User: Which surface of the target does this binder cover? The target is a bacterial nucleotidyltransferase domain-containing protein, and the binder is a nanobody; both are numbered sequentially along the chain shown.
Target sequence: MEAEDPAELIEKIRQCCSREQAILAAYIFGSGAAGRMRATSDVDVAVWVAPEHEDDFPFLAFAADLDRECRRTVDLVLLNRAGELLKYQVRRHGRLIFERDPRRRRQFEVSSRKRFEDFLYLHKRYMRKVL
Starting binder sequence: QVQLQESGGGLVQAGGSLRLSCAASGGTSSLGTMGWFRQAPGKEREFVAASLRRLESIYYADSVRGRFTISRDNAKNTVYLEMNSLKPEDTAVYYCAASEKDSYRGYRLYAYDFWGQGTQVTVSS

Predicted complex (target, then binder):
């Protein structure tokens, strides 16, 4: 198995993202974000697409492009459809590797952080009431 | 050991609808990701749809988005696939799959620990 230089891998992912106009931002997370890349390590990529293209983004085709270009399995997440916990994990532990629209990306991140805080608040109150 | 039982397959005219169900029994009291795959004769098994338990994320194959709807009843450990606007190219054996823990990799075959025996869906023109 080939050990991949993280910078080389990130550049391949960026190139794939740049060819898809709908992608506004991309992150790596998991072991790749922590710099613990190994030949057998999972590579996790999260993409955020323009909301107007969410329903027609070719998710599986793009996932196949990533696998081909990176010459390894690349696990893809469509961040638009991810739950609040996964979005939090990507914000907290991921690295931004591609962005096409910094303003929209920042707005997305702020909005997601606020929704996660609401999610935690509601769940804490609910747990107290039922316990 | 977890067992998955599909039902609801059959023969239907193009443009018609079917509802598949898959109930999990045995082994564990709760499952993570549950999903549907299909395999037409001579082709590889392909992803159709998946639903995570905790993250409420839902994934669809591009070819079925807008026509199929996955849903689940976590109390019954059951997943459903509502298939509308069926086309002859939807003809396949449909397999239910489940994992013990949630996986955002639910569009991958290797994400699943348990598989059903499959149910035939045939769409005639």
């Amino acid at each position: 198995m080939e050990a991949e230089d993280p910078a080389e891998l990130i550049e391949k992912i960026r190139q794939c993202c740049s060819r898809e106009q709908a992608i506004l931002a991309a992150y790596i997370f998991g072991s790749g974000a922590a710099g613990r890349m190994r030949a057998t390590s999972d590579v996790d990529v999260a993409v955020w697409v323009a909301p107007e293209h969410e329903d027609d983004f070719p998710f599986l085709a793009f996932a196949a492009d990533l696998d081909r270009e990176c010459r390894r399995t690349v696990d893809l997440v469509l961040l638009n459809r991810a739950g609040e916990l996964l979005k939090y994990q990507v914000r907290r532990h991921g690295r931004l590797i591609f962005e096409r629209d910094p303003r929209r990306r920042r707005q997305f991140e702020v909005s997601s952080r606020k929704r996660f805080e609401d999610f935690l608040y509601l769940h804490k109150r609910y747990m107290r009431k039922v316990l | 050991q977890v067992q998955l039982q599909e039902s609801g397959g059959g023969l239907v005219q193009a443009g018609g609808s079917l509802r598949l169900s898959c109930a999990a029994s045995g082994g564990t009291s709760s499952l993570g990701t549950m999903g549907w795959f299909r395999q037409a004769p001579g082709k590889e098994r392909e992803f159709v749809a998946a639903s995570l338990r905790r993250l409420e994320s839902i994934y669809y194959a591009d070819s079925v988005r807008g026509r199929f709807t996955i849903s689940r009843d976590n109390a019954k450990n059951t997943v459903y696939l509502e298939m509308n606007s069926l086309k002859p190219e939807d003809t396949a054996v449909y397999y239910c799959a489940a994992s013990e823990k949630d996986s955002y990799r639910g569009y991958r075959l290797y994400a699943y620990d348990f598989w059903g025996q499959g149910t035939q869906v045939t769409v005639s023109s």

Model: It covers a patch that is part greasy, part acidic. The target's F59, L60, L76, V77, L85 and L86 supply the greasy part, with F29 nearby; D42, D44, D67 and D75 supply the negative charge, and the loop R81 to G83 borders it. The binder reaches it mostly through CDR2 and CDR3. In the starting design, L55 and Y59 of CDR2 rest against the target's L85 and F59. In CDR3, Y104 lies among F29, D44, V77 and L86, Y107 covers F59, L60 and L76, and R105 and R108 form salt bridges with the acids. The structures are modelled, and whether a change helps, hurts or leaves binding alone is also a computed judgement, not a measurement.

User: Start with CDR3. Is binding impaired by K101->R plus Y104->L?

Model: No, it's predicted to be preserved, so the starting design remains the best design so far. Position 101 has no steady target contact before or after. Y104 touches F29, D44, V77 and L86 and hydrogen-bonds to D44; L104 keeps only F29 and L86. Perhaps leucine's greasy fit offsets the lost hydrogen bond.

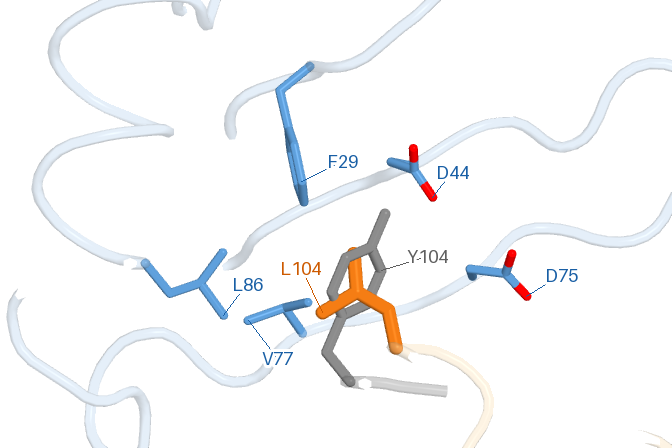
Close-up of Y104->L, with the old side chain in gray, the new one in orange and the target's F29, D44, D75, V77 and L86 in blue. These views use one predicted model apiece and draw its polar contacts as dashes; some don't hold up in repeat predictions, and the text doesn't count them.

User: Now CDR2. Is R54->L plus S57->I a neutral change as far as binding goes?

Model: No, it's detrimental, with a large predicted loss, and the starting design stays in place. There, R54 has no steady contact, while S57 hydrogen-bonds to the backbone of the target's R81 and G83. The changed design gives no dependable placement, so its new contacts can't be read. I57's extra bulk may suit this spot poorly, but the pair doesn't show which change matters.

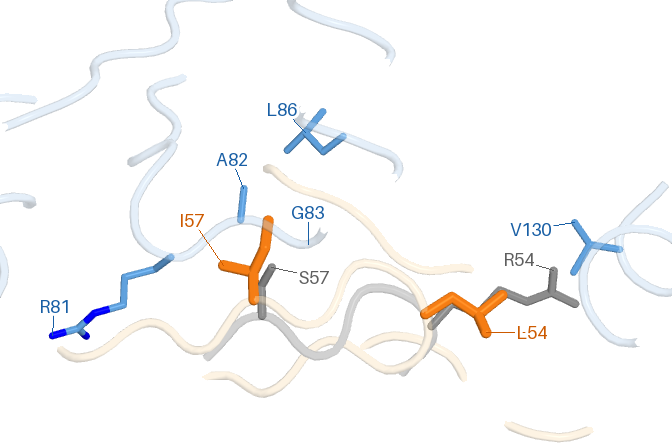
Close-up of R54->L and S57->I near the target's R81, A82, G83, L86 and V130.

User: Give me a call on Y104->R plus R105->K: keep, cut, or indifferent?

Model: Cut; binding is predicted to worsen, and the starting design still leads. Y104 sits among F29, V77 and L86, and R105 pairs with D42, D44 and D75. The model can't place the new side chains reliably. K105 keeps the positive charge, so a plausible problem is the charged R104 facing a largely greasy spot, though the two changes aren't separated.

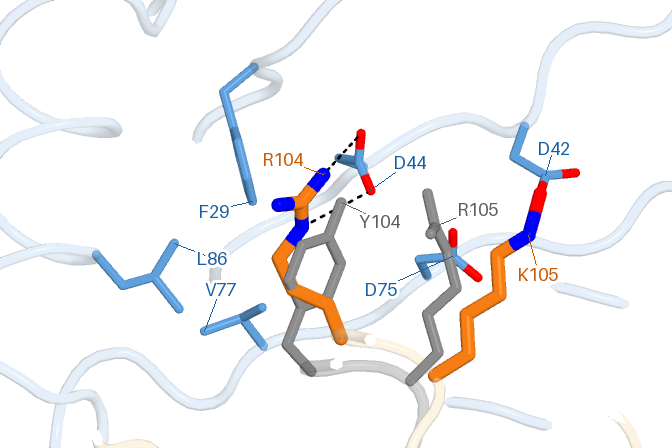
Close-up of Y104->R and R105->K near the target's F29, D42, D44, D75, V77 and L86.

User: Would Y104->L plus G106->A strengthen how the binder grips the target?

Model: Yes, it's predicted to strengthen binding by a large margin, and this becomes the best design so far. L104 lies against F29, V77 and L86, a greasy setting that should suit leucine, but gives up Y104's hydrogen bond to D44. A106, like G106, has no steady contact. Elsewhere, Y107 gains a hydrogen bond to the backbone of V74 and R108 touches T73, while R105 loses its salt bridge with D44 and Y110 its hydrogen bond to D75. Y104->L was flat alongside K101->R, so the credit can't be assigned to either change here.

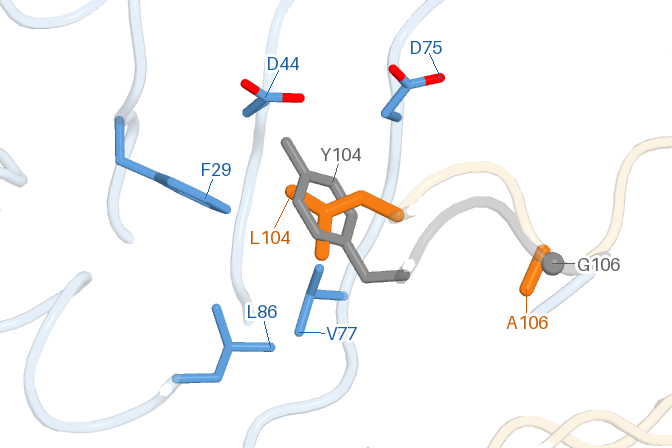
Close-up of Y104->L and G106->A near the target's F29, D44, D75, V77 and L86.

User: Identify the impact of Y59->Q plus R105->N on the binding strength of this binder.

Model: Predicted binding strength decreases, by a large margin, so both changes are dropped. Y59 in CDR2 rests against the target's F59; Q59 only grazes L76. R105 in CDR3 has salt bridges with D42 and D75; N105 keeps mere contact with D75. Losing an aromatic ring and a positive charge together plausibly hurts, but the shares are unknown.

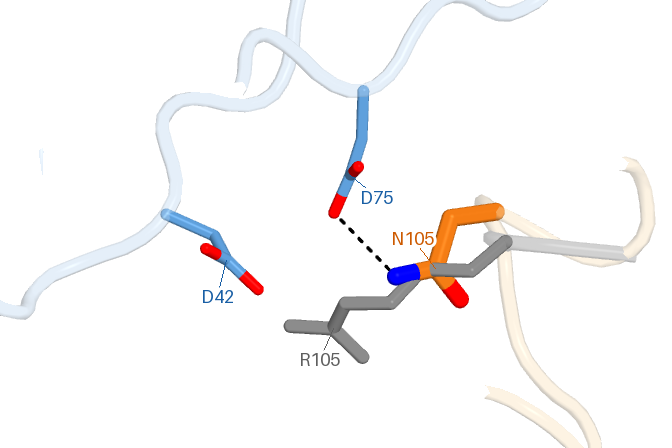
Close-up of R105->N near the target's D42 and D75.

User: Is binding impaired by R53->S plus E56->K, both in CDR2?

Model: Yes, severely impaired, by prediction, and the best design so far is unchanged. R53 merely brushes the target's Y126, and S53 has no steady contact. K56 keeps E56's backbone-to-backbone hydrogen bond with G83 and adds contact with F119. The visible loss is elsewhere: the binder's D62 lets go of L60 and of the backbone of L60 and A61. That may account for the drop, but the contacts don't say why D62 shifts.

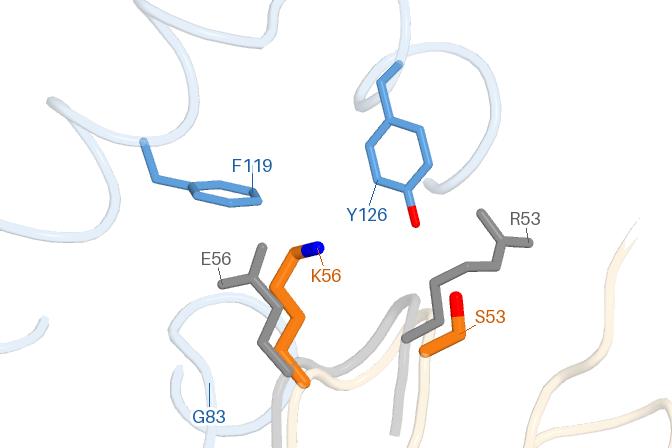
Close-up of R53->S and E56->K near the target's G83, F119 and Y126.

User: Is S99->H plus Y110->E, in CDR3, a neutral change as far as binding goes?

Model: No, it's beneficial, according to the predictions, and both changes are carried forward in a new best design so far. The contacts don't explain it. Position 99 has no steady contact before or after, Y110's light touch on T73 and D75 disappears with E110, and R105 loses its contact with D42. Neither change can be credited alone.

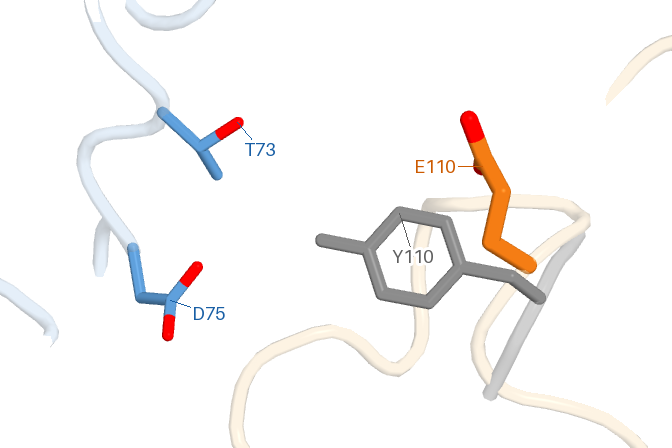
Close-up of Y110->E near the target's T73 and D75.

User: Give me a call on Y59->N alone: keep, cut, or indifferent?

Model: Cut; binding is predicted to worsen greatly, and Y59 stays. N59 still touches the target's F59, but as a small polar side chain it is probably a poorer partner for that ring than tyrosine. Next door, I58 loses its backbone-to-backbone hydrogen bond with R81. With only one change made, the drop traces to position 59.

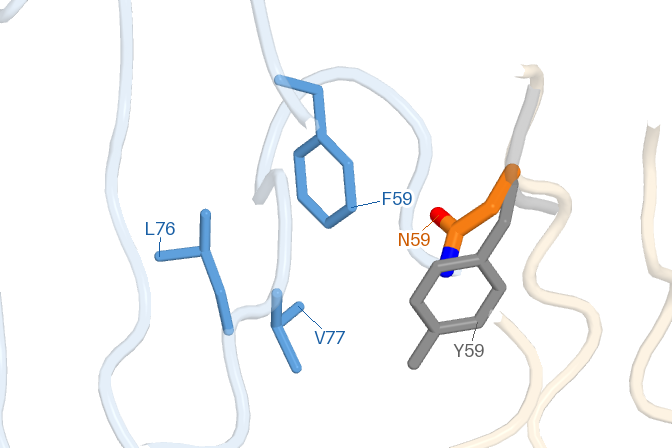
Close-up of Y59->N near the target's F59, L76 and V77.

User: The best design so far differs from the start now. Would R54->L plus S57->I strengthen how the binder grips the target in this setting?

Model: No, it's expected to weaken the grip, again by a large margin, so neither is kept. This time the new contacts are visible. I57 lies against V77, A82 and L86, where S57 only skims the R81 to G83 loop and L86. But L54 loses R54's contact with L85, L55 also leaves L85, I58 loses its backbone hydrogen bond with R81, and Y107 loses its own to the backbone of V74. The added greasy contact seems not to repay those losses.

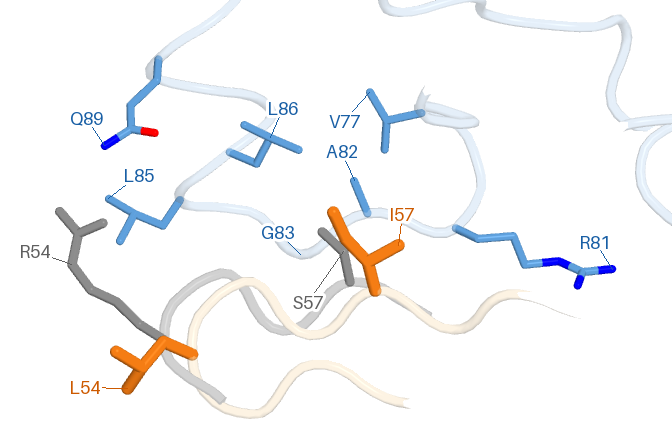
Close-up of R54->L and S57->I near the target's V77, R81, A82, G83, L85, L86 and Q89.

User: Identify the impact of L55->E on the binding strength of this binder.

Model: Binding strength decreases sharply in the predictions, and L55 remains. L55 rests against L85 and L86 and shares a backbone-to-backbone hydrogen bond with G83. E55 trades these for a side-chain hydrogen bond to the backbone of L86. A negative charge is likely a poor match for two leucines. Backbone hydrogen bonds from E56 and I58 also vanish, as does Y107's contact with L76.

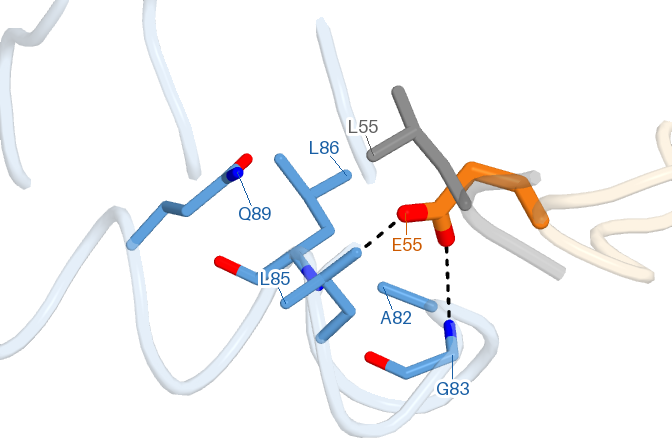
Close-up of L55->E near the target's A82, G83, L85, L86 and Q89.

User: Is binding impaired by S57->A?

Model: Not at all; it's predicted to be enhanced, and A57 joins the best design so far. S57 only skims R81, A82, G83 and L86, whereas A57 settles against A82, where a small nonpolar side chain plausibly fits well. Y59 also gains contact with V77, and L104 with D44. E56 exchanges its backbone hydrogen bond with G83 for side-chain contact with it.

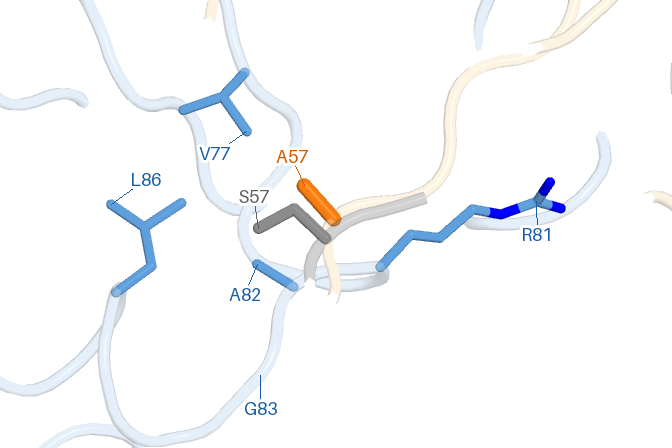
Close-up of S57->A near the target's V77, R81, A82, G83 and L86.

User: Is L104->V plus R105->T a neutral change as far as binding goes?

Model: No, it's detrimental, with a large predicted loss, and neither is kept. L104 touches F29, D44 and V77; the shorter V104 reaches only V77. T105 still touches D75, as R105 does, but without the positive charge. Y59 also loses V77, and R108 loses T73 and its salt bridge with D75. Less greasy reach and less charge could both contribute; the pair can't say how much.

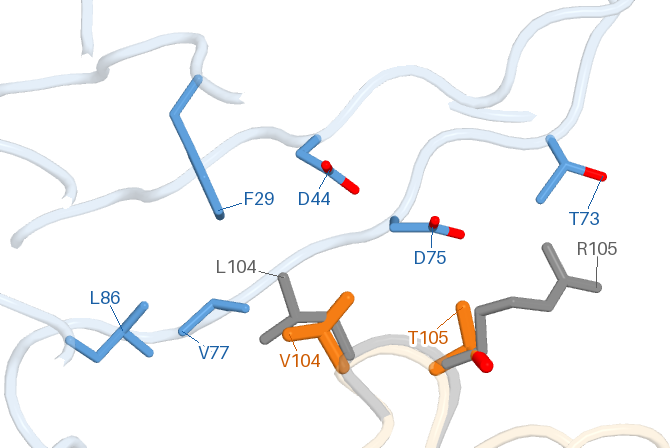
Close-up of L104->V and R105->T near the target's F29, D44, T73, D75, V77 and L86.

User: Give me a call on L55->N plus Y107->H: keep, cut, or indifferent?

Model: Cut; binding is predicted to worsen greatly, and the best design so far stands. L55 covers L85 and L86, while Y107 touches F59, L60, A63 and L76 and hydrogen-bonds to the backbone of V74 and L76. No trustworthy arrangement emerges for the replacements. Polar N55 probably suits the leucines badly, as E55 does, but what H107 contributes is unclear.

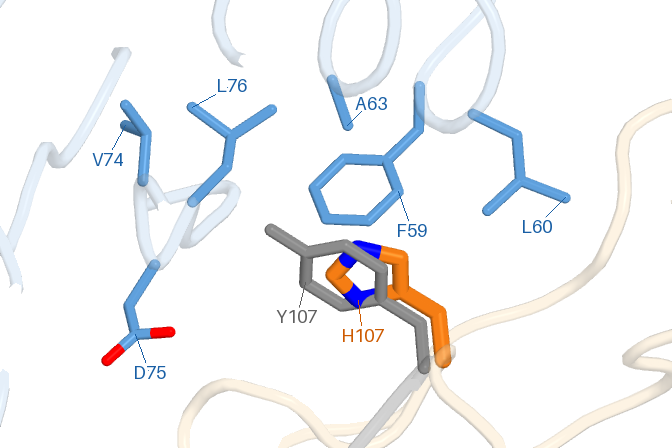
Close-up of Y107->H near the target's F59, L60, A63, V74, D75 and L76.

User: Would A57->Y plus R108->Y strengthen how the binder grips the target?

Model: No, it's predicted to weaken the grip greatly, and both are dropped. Y57 actually touches more than A57: V77, R81, A82 and L86, plus a hydrogen bond to the backbone of L78. But R54 and L55 lose contacts with L85 and L86 respectively, and L55 loses its backbone hydrogen bond with G83. In CDR3, R108 has salt bridges with D67 and D75; Y108 keeps only a hydrogen bond to D67 and contact with T73. Losing the positive charge beside two acids is a likely cost, though the changes came together.

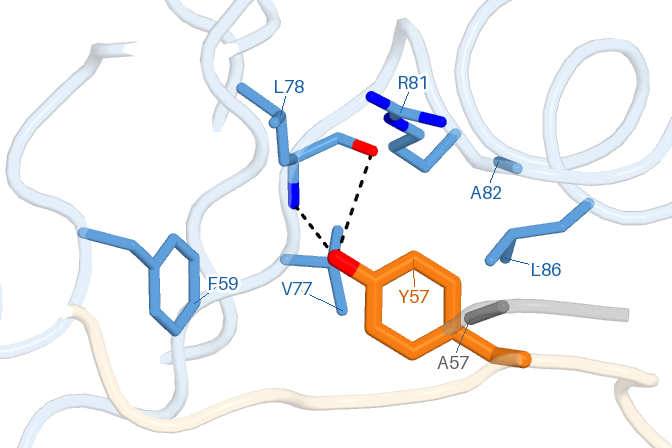
Close-up of A57->Y near the target's F59, V77, L78, R81, A82 and L86.

User: Identify the impact of Y59->V on the binding strength of this binder.

Model: Predicted binding strength falls by a large margin, so Y59 stays again. V59 still touches the target's F59 but loses V77. Valine is greasy, so greasiness alone seems insufficient here; tyrosine's larger aromatic side chain probably matters.

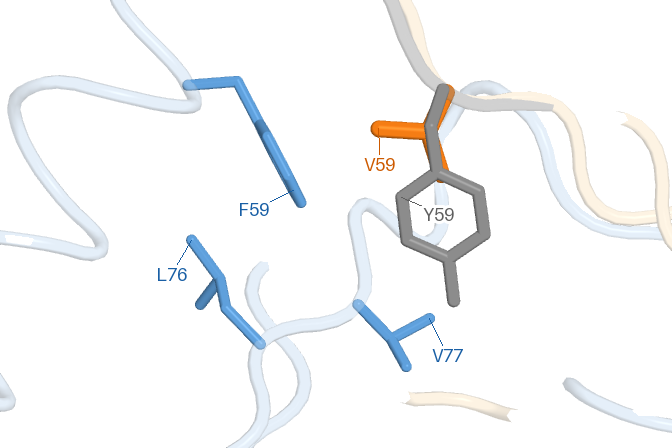
Close-up of Y59->V near the target's F59, L76 and V77.

User: Is binding impaired by I58->K plus Y59->L?

Model: Yes, badly impaired, by prediction, and neither is carried forward. I58 shares a backbone-to-backbone hydrogen bond with R81, and Y59 rests against F59 and V77. The model finds no reliable position for the new pair. K58 may put a positive charge near the target's R81, and L59 lacks the aromatic ring, but the two effects can't be separated.

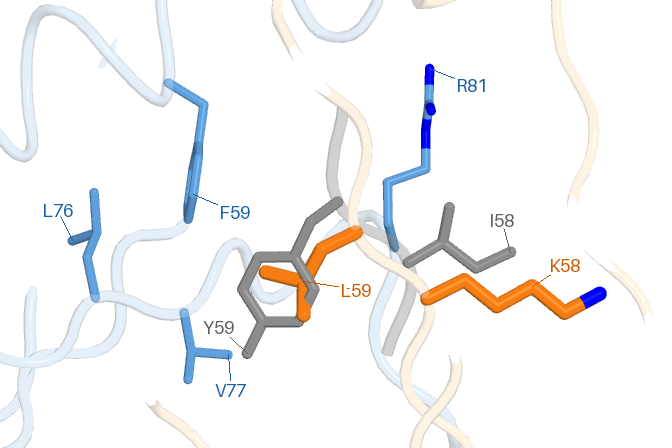
Close-up of I58->K and Y59->L near the target's F59, L76, V77 and R81.

User: Is A57->G a neutral change as far as binding goes?

Model: No, it's detrimental, and the predicted loss is large, so A57 is retained. G57 only grazes R81, A82 and G83, probably because it has no side chain to set against A82. E56 also loses G83, Y59 loses V77 and L104 loses D44.

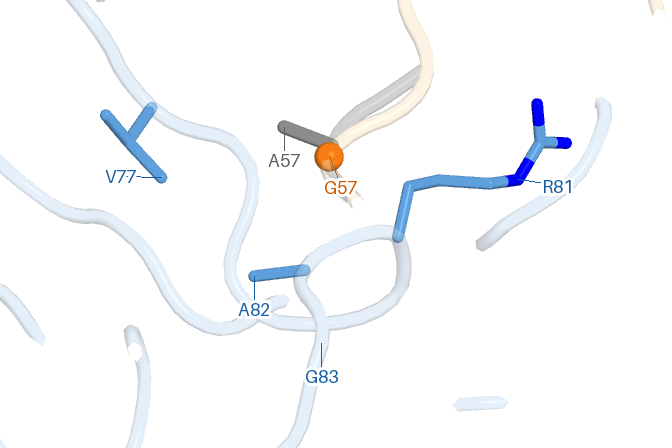
Close-up of A57->G near the target's V77, R81, A82 and G83.

User: Give me a call on L104->M: keep, cut, or indifferent?

Model: Indifferent; binding is predicted to be flat, and the best design so far keeps L104. M104 still touches F29 and V77 but not D44. Both side chains are greasy and similar in size, which probably explains why they are interchangeable.

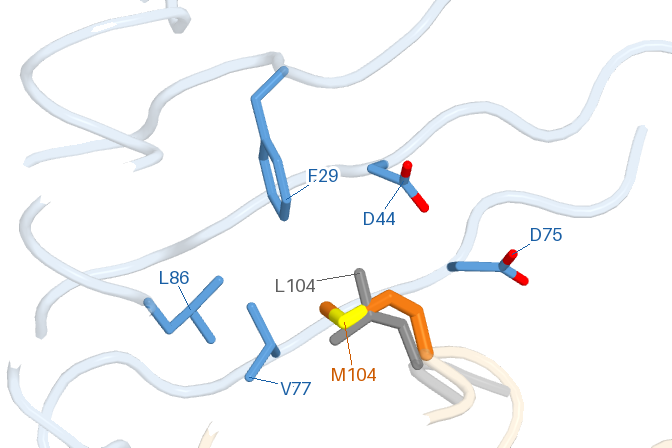
Close-up of L104->M near the target's F29, D44, D75, V77 and L86.

User: Which design comes out best overall, and what does this target want from a binder?

Model: The best is the design carrying S57->A, S99->H, Y104->L, G106->A and Y110->E, predicted to bind far better than the start.
Final binder sequence: QVQLQESGGGLVQAGGSLRLSCAASGGTSSLGTMGWFRQAPGKEREFVAASLRRLEAIYYADSVRGRFTISRDNAKNTVYLEMNSLKPEDTAVYYCAAHEKDSLRAYRLEAYDFWGQGTQVTVSS

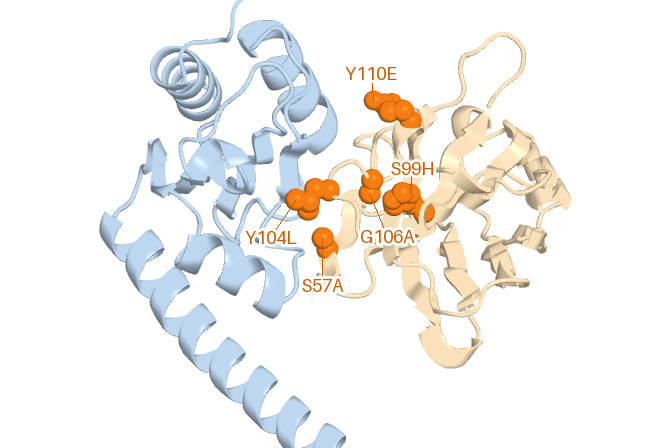
The whole final complex, with the target in pale blue, the binder in pale orange and the side chains that differ from the start as orange spheres.

User: And the lessons, position by position?

Model: The predictions favor matching each part of the patch. Position 55 wants a greasy leucine over the target's L85 and L86; glutamate fails alone, and asparagine fails in a pair. Position 57 wants something small but not bare: alanine beats serine, glycine fails, and isoleucine and tyrosine fail in pairs. Position 59 wants tyrosine against F59, since asparagine and valine each fail alone, and glutamine and leucine fail in pairs. Position 104 accepts leucine or methionine near F29 and V77; arginine and valine do badly there, though only in pairs.

For the acids D42, D67 and D75, the predictions favor keeping arginine at 105 and 108, and tyrosine at 107 beside F59, L60 and L76. That advice is less certain, because those positions were changed only alongside others. Avoid charged or polar side chains against the leucines, and don't judge a change by contact count alone: I57 and Y57 both gain contacts in designs predicted to bind far worse.